# Mutating a nanobody against Nocardia EspC

The target is the excreted virulence factor EspC from Nocardia.

Target sequence: MRFGDEWGGGDSAVVVRPEEFAGIDRACVMFLEVVESVSLLAGQISSQMHWGLGEGDGRLISGPTLVGRFRETAEAVGAAMETHRRIVGDFREAHRLARDRLVAVDEEWALRLADAEAALGTRDPFAVGAR

Starting nanobody, numbered sequentially rather than by an antibody scheme: QLQLVESGGGLVQAGGSMRLSCAASGSISGEKMGWHRQAPGKQRELVAAIGSGVTLYDDSVKGRFTISRDNTKNTVYLQMNSLKVEDTAVYYCARLEMVDGRFHWYWGQGTQVTVSS

The two are predicted to dock like this:
């Protein structure tokens, strides 16, 4: 997304519409919910004591090996989710800073953004964490 | 290191309700928190977990238990409704952290919940 091409007032530009801007943060929030869900599930899998794979039977060697592989995979998934959370969190912060600057310099754009945010039914873009 | 202290356990009749509390010694904002339980003769199992806006429940407690948090009081709660005798266990508050690509649960001391028929 290139800010200011049309907004900066001289050249051909991509228009940053308030509706599109409001929708970006909502998409980030929805993605972060998935990331958190997967992270919690990975933690559950990694801490599971009974797998039902014959891991407690001394006659079955493959059971403990399979449990080890599942735990390693769950931890790899958890690590990947932490990376995604950080990247999207950084993007949301950059998006919020850009929002604040646009609101500060363009009153009509700010009023249209407020209307777009109200139409989305979101009172606080961080309210998803409050459930 | 973050200290976790559970409270609210005790004796309750089957079908009853109980609320457990977990007071943390510092901020829990942004932390992944959970409740585990260990029944007599069984291994510890995750009951419920809460992150930033997301909750997870074991199938055996879905619809009966609710995990919640109050970040201003650094406290995590477990509301337990429609209790069954099989819910009898020591309940542990825990914090989940990933260190060097491995999950670590940091536990409290536990609180006993006994459900009588």
């Amino acid at each position: 997304m290139r800010f200011g091409d049309e907004w900066g007032g001289g050249d051909s530009a991509v228009v940053v519409r308030p509706e599109e801007f409001a929708g970006i943060d909502r998409a980030c929030v929805m993605f972060l919910e998935v990331v958190e869900s997967v992270s919690l599930l990975a933690g559950q899998i990694s801490s599971q004591m009974h797998w039902g794979l014959g891991e407690g039977d001394g006659r079955l060697i493959s059971g403990p090996t399979l449990v080890g592989r599942f735990r390693e995979t769950a931890e790899a998934v958890g690590a990947a989710m932490e990376t995604h959370r950080r990247i999207v969190g950084d993007f949301r912060e950059a998006h919020r800073l850009a929002r604040d600057r646009l609101v500060a310099v363009d009153e009509e754009w700010a009023l249209r953004l407020a209307d777009a945010e109200a139409a989305l039914g979101t009172r606080d873009p961080f309210a998803v964490g409050a459930r | 290191q973050l200290q976790l202290v559970e409270s609210g356990g005790g004796l309750v009749q089957a079908g009853g309700s109980m609320r457990l509390s977990c007071a943390a010694s510092g901020s829990i904002s942004g932390e992944k928190m959970g409740w585990h339980r260990q029944a007599p003769g069984k291994q510890r199992e995750l009951v419920a977990a809460i992150g930033s806006g997301v909750t997870l429940y074991d199938d055996s407690v879905k619809g009966r238990f609710t995990i919640s948090r109050d970040n201003t009081k650094n406290t995590v709660y477990l509301q337990m409704n429609s209790l069954k005798v099989e819910d009898t266990a020591v309940y542990y508050c825990a914090r989940l952290e990933m260190v060097d690509g491995r999950f670590h649960w940091y536990w409290g001391q536990g609180t006993q919940v006994t459900v009588s028929s």

All structures and binding outcomes here are computed predictions, not measurements.

## Design 1: V54H, L96Y and F103T

The nanobody takes V54H in CDR2, plus L96Y and F103T in CDR3. The starting sequence has no reliable pose on EspC, so the old residues have no contacts to describe. When these mutations are introduced, predicted binding is weakened. The variant cannot be placed reliably either, so contacts don't explain the drop. The starting sequence remains the working design.

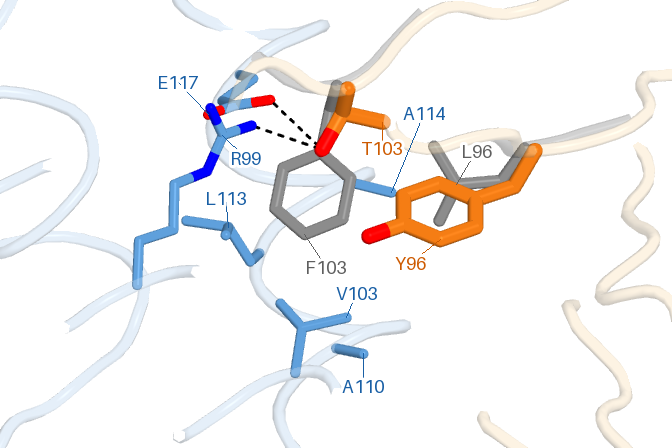
F103T and L96Y near target R99, V103, L113 and E117, with the old binder laid onto the new pose, old side chains in gray, new ones in orange and target residues in blue. Here and below, any dashes link polar atoms that lie close in one sampled model; some don't hold up in repeat predictions, and the text doesn't count them.

## Design 2: L56W, G101K and F103S

L56W enlarges a CDR2 side chain, while in CDR3 G101K adds a charge and F103S removes a ring. None of the old residues has known partners. This variant is predicted to be a worse binder than the working design. Its placement is also uncertain, no single mutation can be blamed, and all are dropped.

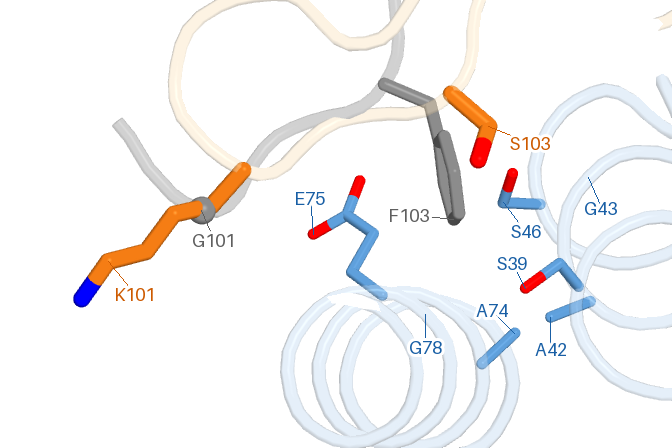
F103S and G101K with target A42, G43, S46 and E75.

## Design 3: K32R

In CDR1, K32, which has no assignable contacts, becomes arginine. The model estimates that K32R boosts binding greatly, and a defined pose emerges.

Binder R32 lies against target E36 and L40 and forms salt bridges with target E36 and E82, although the like-charged target R85 is close. Lysine is positive too, so charge alone cannot explain the gain. Arginine's longer reach and broad guanidinium group probably let it span these helical glutamates. The K32R variant becomes the working design.

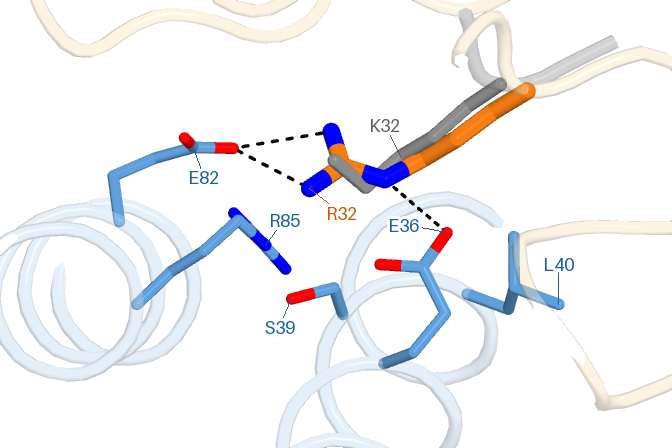
K32R among target E36, L40, E82 and R85.

## Design 4: S29D, R32N and F103Q

This design combines S29D and R32N in CDR1 with F103Q. Binder S29 has no stable partner, and R32 bridges the target glutamates. Binder F103 rests on target A42, G43, S46, E75 and G78, with a backbone hydrogen bond to E75.

According to the prediction, the variant binds far worse than the working design, and the defined pose is lost. Removing the arginine's charge or the phenyl ring could each be responsible, but the effects are not separated here.

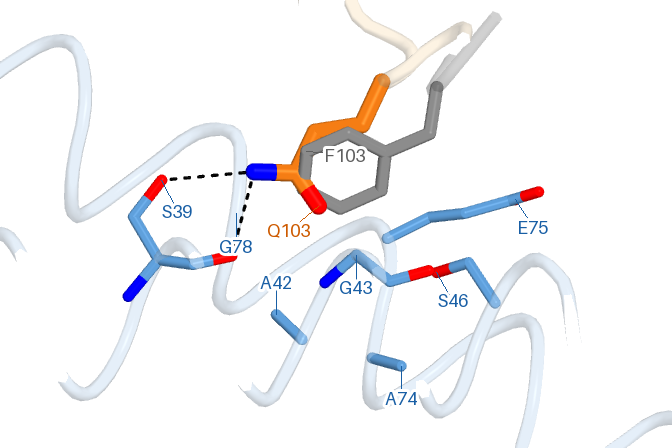
F103Q with target A42, G43, S46, E75 and G78.

## Design 5: F103N

F103N alone replaces the ring lying over target G43 and G78 with a small amide. Modeling suggests that the binder loses much of its affinity, and it no longer settles in a credible position. Glycines and alanines leave shallow hollows on a helix surface. A phenyl ring can cover such a patch, whereas asparagine is probably too short and polar. F103 stays.

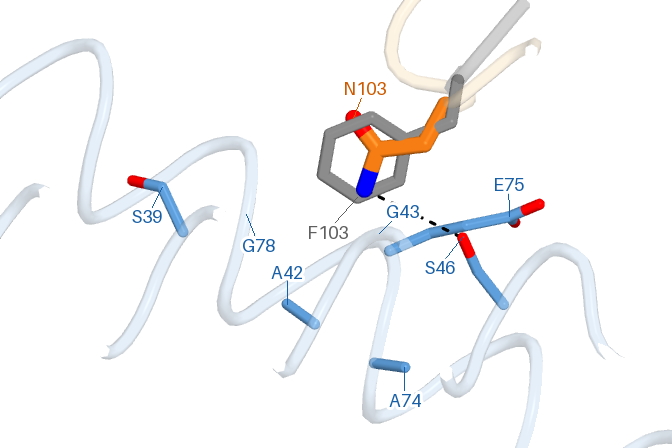
F103N with target A42, G43, E75 and G78.

## Design 6: L56F

Binder L56, which contacts target L40 and Q44 from CDR2, becomes phenylalanine. In this variant, predicted recognition of EspC is far poorer, with no dependable pose. Both side chains are hydrophobic, so the likely problem is shape: a larger, rigid ring may not fit where leucine does. L56 is kept.

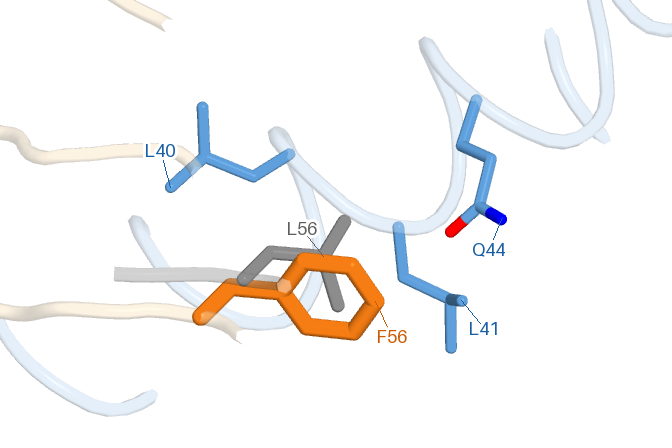
L56F beside target L40, L41 and Q44.

## Design 7: R32W

R32W puts an indole in place of the arginine that leans on target L40 and pairs with E36 and E82. When it is introduced into the working design, predicted binding is greatly weakened and the pose becomes uncertain. Tryptophan is large and flat but cannot form salt bridges, which suggests that bulk is no substitute for a well-placed charge. R32 stays.

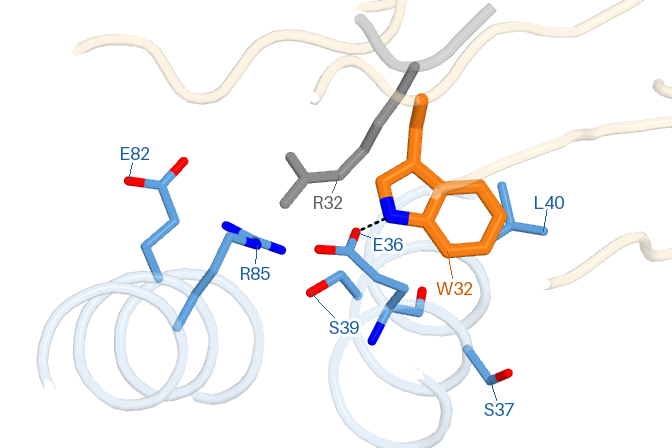
R32W among target E36, L40, E82 and R85.

## Design 8: R102K

In CDR3, R102 rests against target E75 and is changed to lysine. The variant is predicted to be about as good a binder as the working design. K102 keeps that contact and adds a salt bridge to E75. The pair may earn little because water competes for both charges. The working design keeps R102.

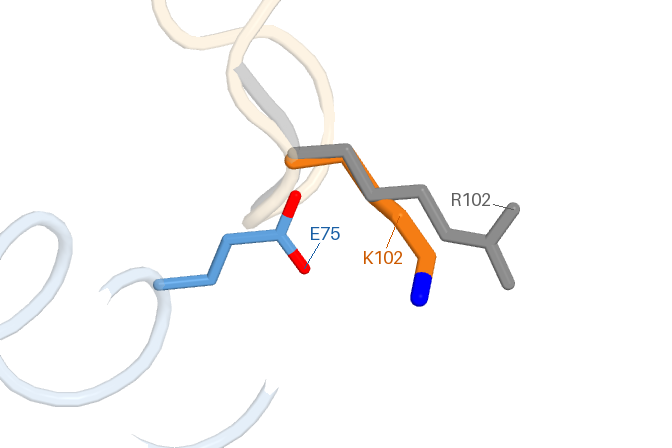
R102K next to target E75.

## Design 9: I50L, G51N and G53W

These CDR2 mutations affect residues that only graze EspC: I50 at target L40, G51 at target E36 and L40, and G53 at target E33. The model estimates that together they sharply diminish binding, leaving no trustworthy pose.

Light contact need not mean spare room. The glycines may allow the loop to turn or to approach the helix closely, though I50L could also contribute. The set is discarded.

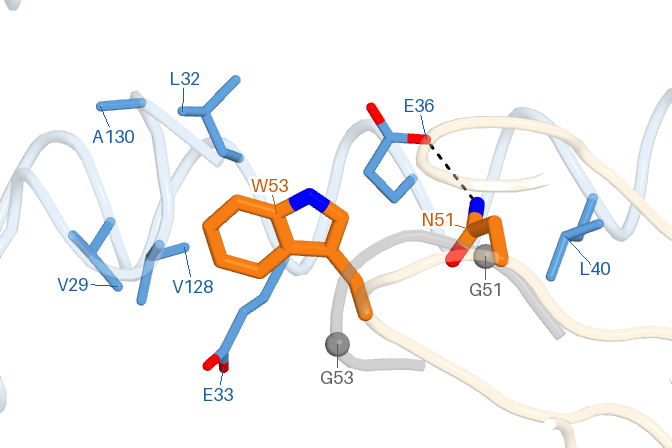
G53W and G51N with target L32, E33, E36 and L40.

## Design 10: M98P

Binder M98 in CDR3, which lies across target E75, G78 and A79, becomes proline. According to the prediction, this variant binds far worse than the working design, and its position is unresolved. Proline removes a long hydrophobic side chain and restricts the backbone, so it may both uncover the patch and distort the loop carrying binder F103. It is not kept.

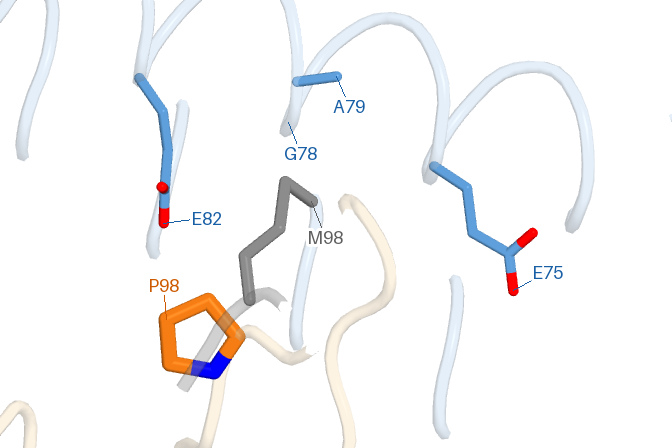
M98P with target E75, G78, A79 and E82.

## Design 11: S29I, R32K and S52T

S29I changes a residue without steady contacts, R32K restores lysine opposite target E36 and E82, and S52T alters a CDR2 residue whose backbone hydrogen-bonds to target E36. Modeling suggests that the binder loses a great deal of affinity, along with its defined pose. Given design 3, the return to lysine is the leading suspect, but the other mutations are not tested separately here. The working design is unchanged.

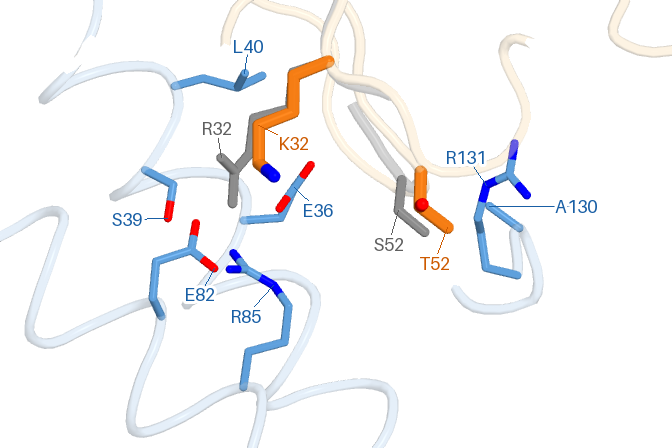
R32K and S52T near target E36, L40, E82 and R131, with the variant laid onto the earlier design's pose.

## Design 12: I28L

Binder I28 in CDR1 makes no lasting contact with EspC and is swapped for its isomer leucine. In this variant, predicted recognition is intact, at about the same level. L28 finds no partner either, which probably explains the indifference. The mutation is not carried forward.

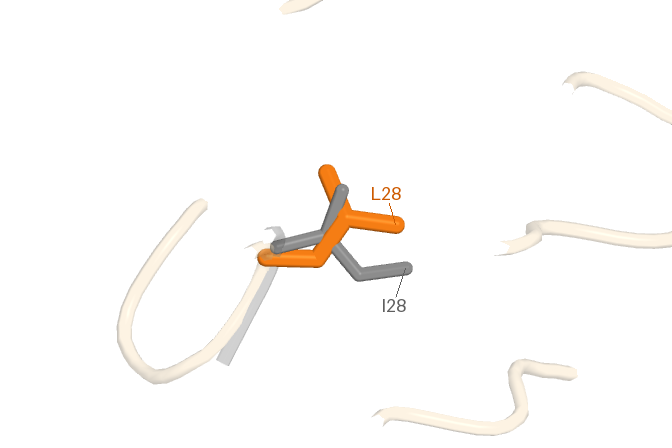
I28L, with no target residue close enough to be drawn.

## Design 13: V54F, L56N and F103Y

V54F enlarges a residue touching target E33, E36 and L40. L56N puts a polar group by target L40 and Q44, and F103Y adds a hydroxyl to the ring over target G43 and G78. With these introduced, predicted binding is severely weakened and no convincing pose remains. Crowding at 54, lost hydrophobic contact at 56 and a buried hydroxyl at 103 are all plausible causes. None of the mutations is kept.

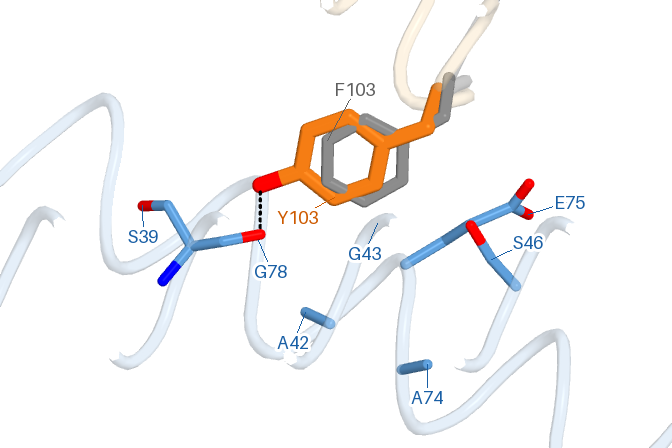
F103Y with target A42, G43, S46, E75 and G78.

## Design 14: S29I, E31L and M98F

S29I and E31L make CDR1 more hydrophobic at positions lacking stable contacts, while M98F replaces the methionine on target E75, G78 and A79. This variant is predicted to be a better binder than the working design.

F98 keeps the methionine's partners and also reaches target E82. Binder I29 brushes target G129 and A130, and binder L31 has no steady partner. Elsewhere, binder S52 gains contact with target F126, while binder V54 loses target L40. Broader coverage of the helix by F98 is an attractive explanation, but no variant isolates it. All three mutations join K32R in the working design.

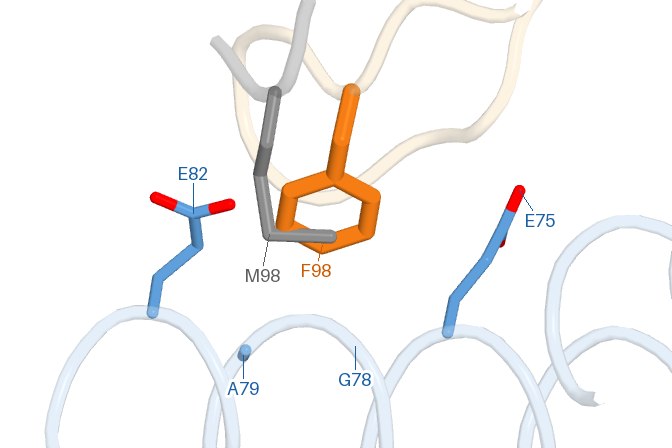
M98F against target E75, G78, A79 and E82.

## Design 15: R102G

R102G removes the CDR3 side chain that leans on target E75. The model estimates that binding is essentially unchanged. G102 only skims E75, and binder F103 loses its backbone hydrogen bond to that glutamate. Together with R102K, this suggests that neither the charge at 102 nor that hydrogen bond contributes much. The working design retains R102.

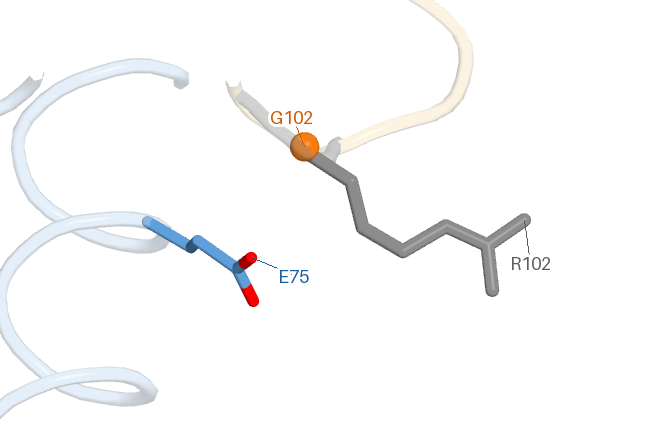
R102G next to target E75.

## Design 16: L56I

L56I moves the branch point of the side chain touching target L40 and Q44. According to the prediction, the variant binds about as well as the working design.

I56 keeps target L40 and trades Q44 for L41. Binder I29 settles against target A130, and the binder's framework Q43 hydrogen-bonds to the backbone of target M49 and H50, all without a clear net gain. Set beside L56F, this suggests that the site suits a medium aliphatic side chain. L56 stays.

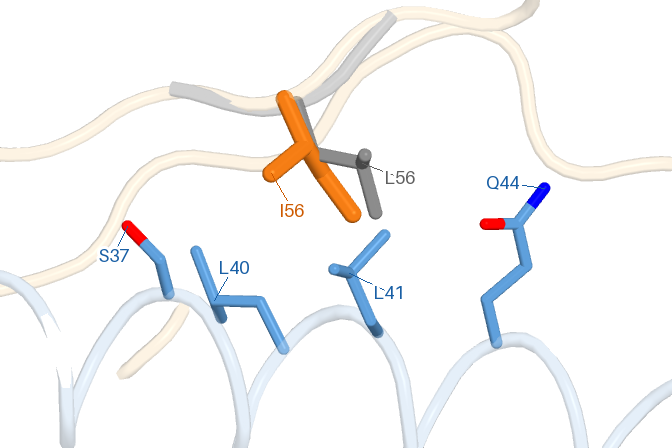
L56I beside target S37, L40, L41 and Q44.

## Design 17: I29Q

Binder I29, in light contact with target G129 and A130, becomes glutamine. Modeling suggests that the binder retains about the same affinity. Q29 just reaches target A127, and binder Q43 gains a hydrogen bond to the backbone of target H50. Position 29 seems peripheral enough to accept polar or hydrophobic residues. I29Q is not adopted.

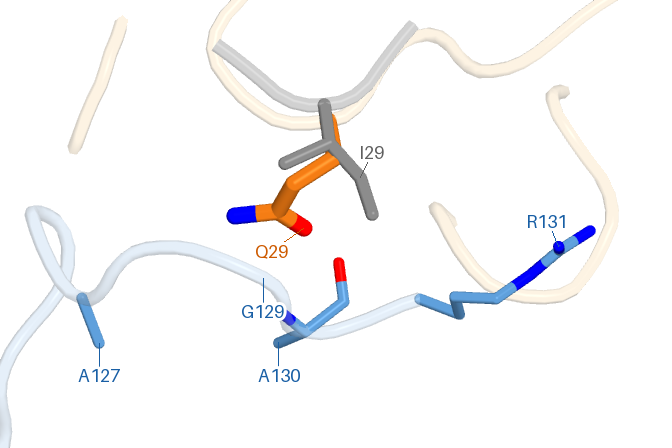
I29Q near target A127, G129, A130 and R131.

## The final design: S29I, E31L, K32R and M98F

The best overall is design 14. It is predicted to bind far better than the start, though its modelled interface is only moderately confident.

Final sequence: QLQLVESGGGLVQAGGSMRLSCAASGSIIGLRMGWHRQAPGKQRELVAAIGSGVTLYDDSVKGRFTISRDNTKNTVYLQMNSLKVEDTAVYYCARLEFVDGRFHWYWGQGTQVTVSS

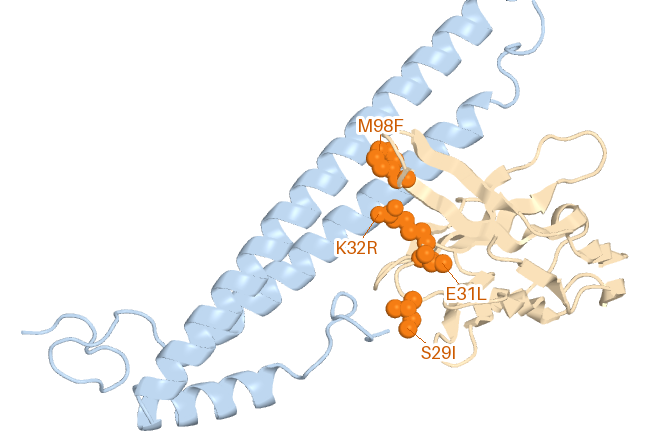
The whole final complex, with the target in pale blue, the binder in pale orange and side chains that differ from the start as orange spheres.

## What EspC wants from a binder

The predictions favor arginine at binder position 32, pairing with target E36 and E82, and phenylalanine at 103, covering the small residues around target G43 and G78. Single mutations support both. They also favor leucine or isoleucine at 56, against target L40, and a large hydrophobic residue at 98, over target G78 and A79. Phenylalanine is the best design's residue there, though it arrives with other mutations.

Around this core, binder S52 and V54 meet target E36, and binder W105 hydrogen-bonds to target S47 and the backbone of G43. Their individual contributions are untested. Binder positions 28, 29 and 102 tolerate the single mutations tried.

The predictions argue against lysine or tryptophan at 32, asparagine at 103, phenylalanine at 56 and proline at 98. Enlarging the small CDR2 residues at 51 to 54 also looks risky, although that evidence comes only from combined mutations.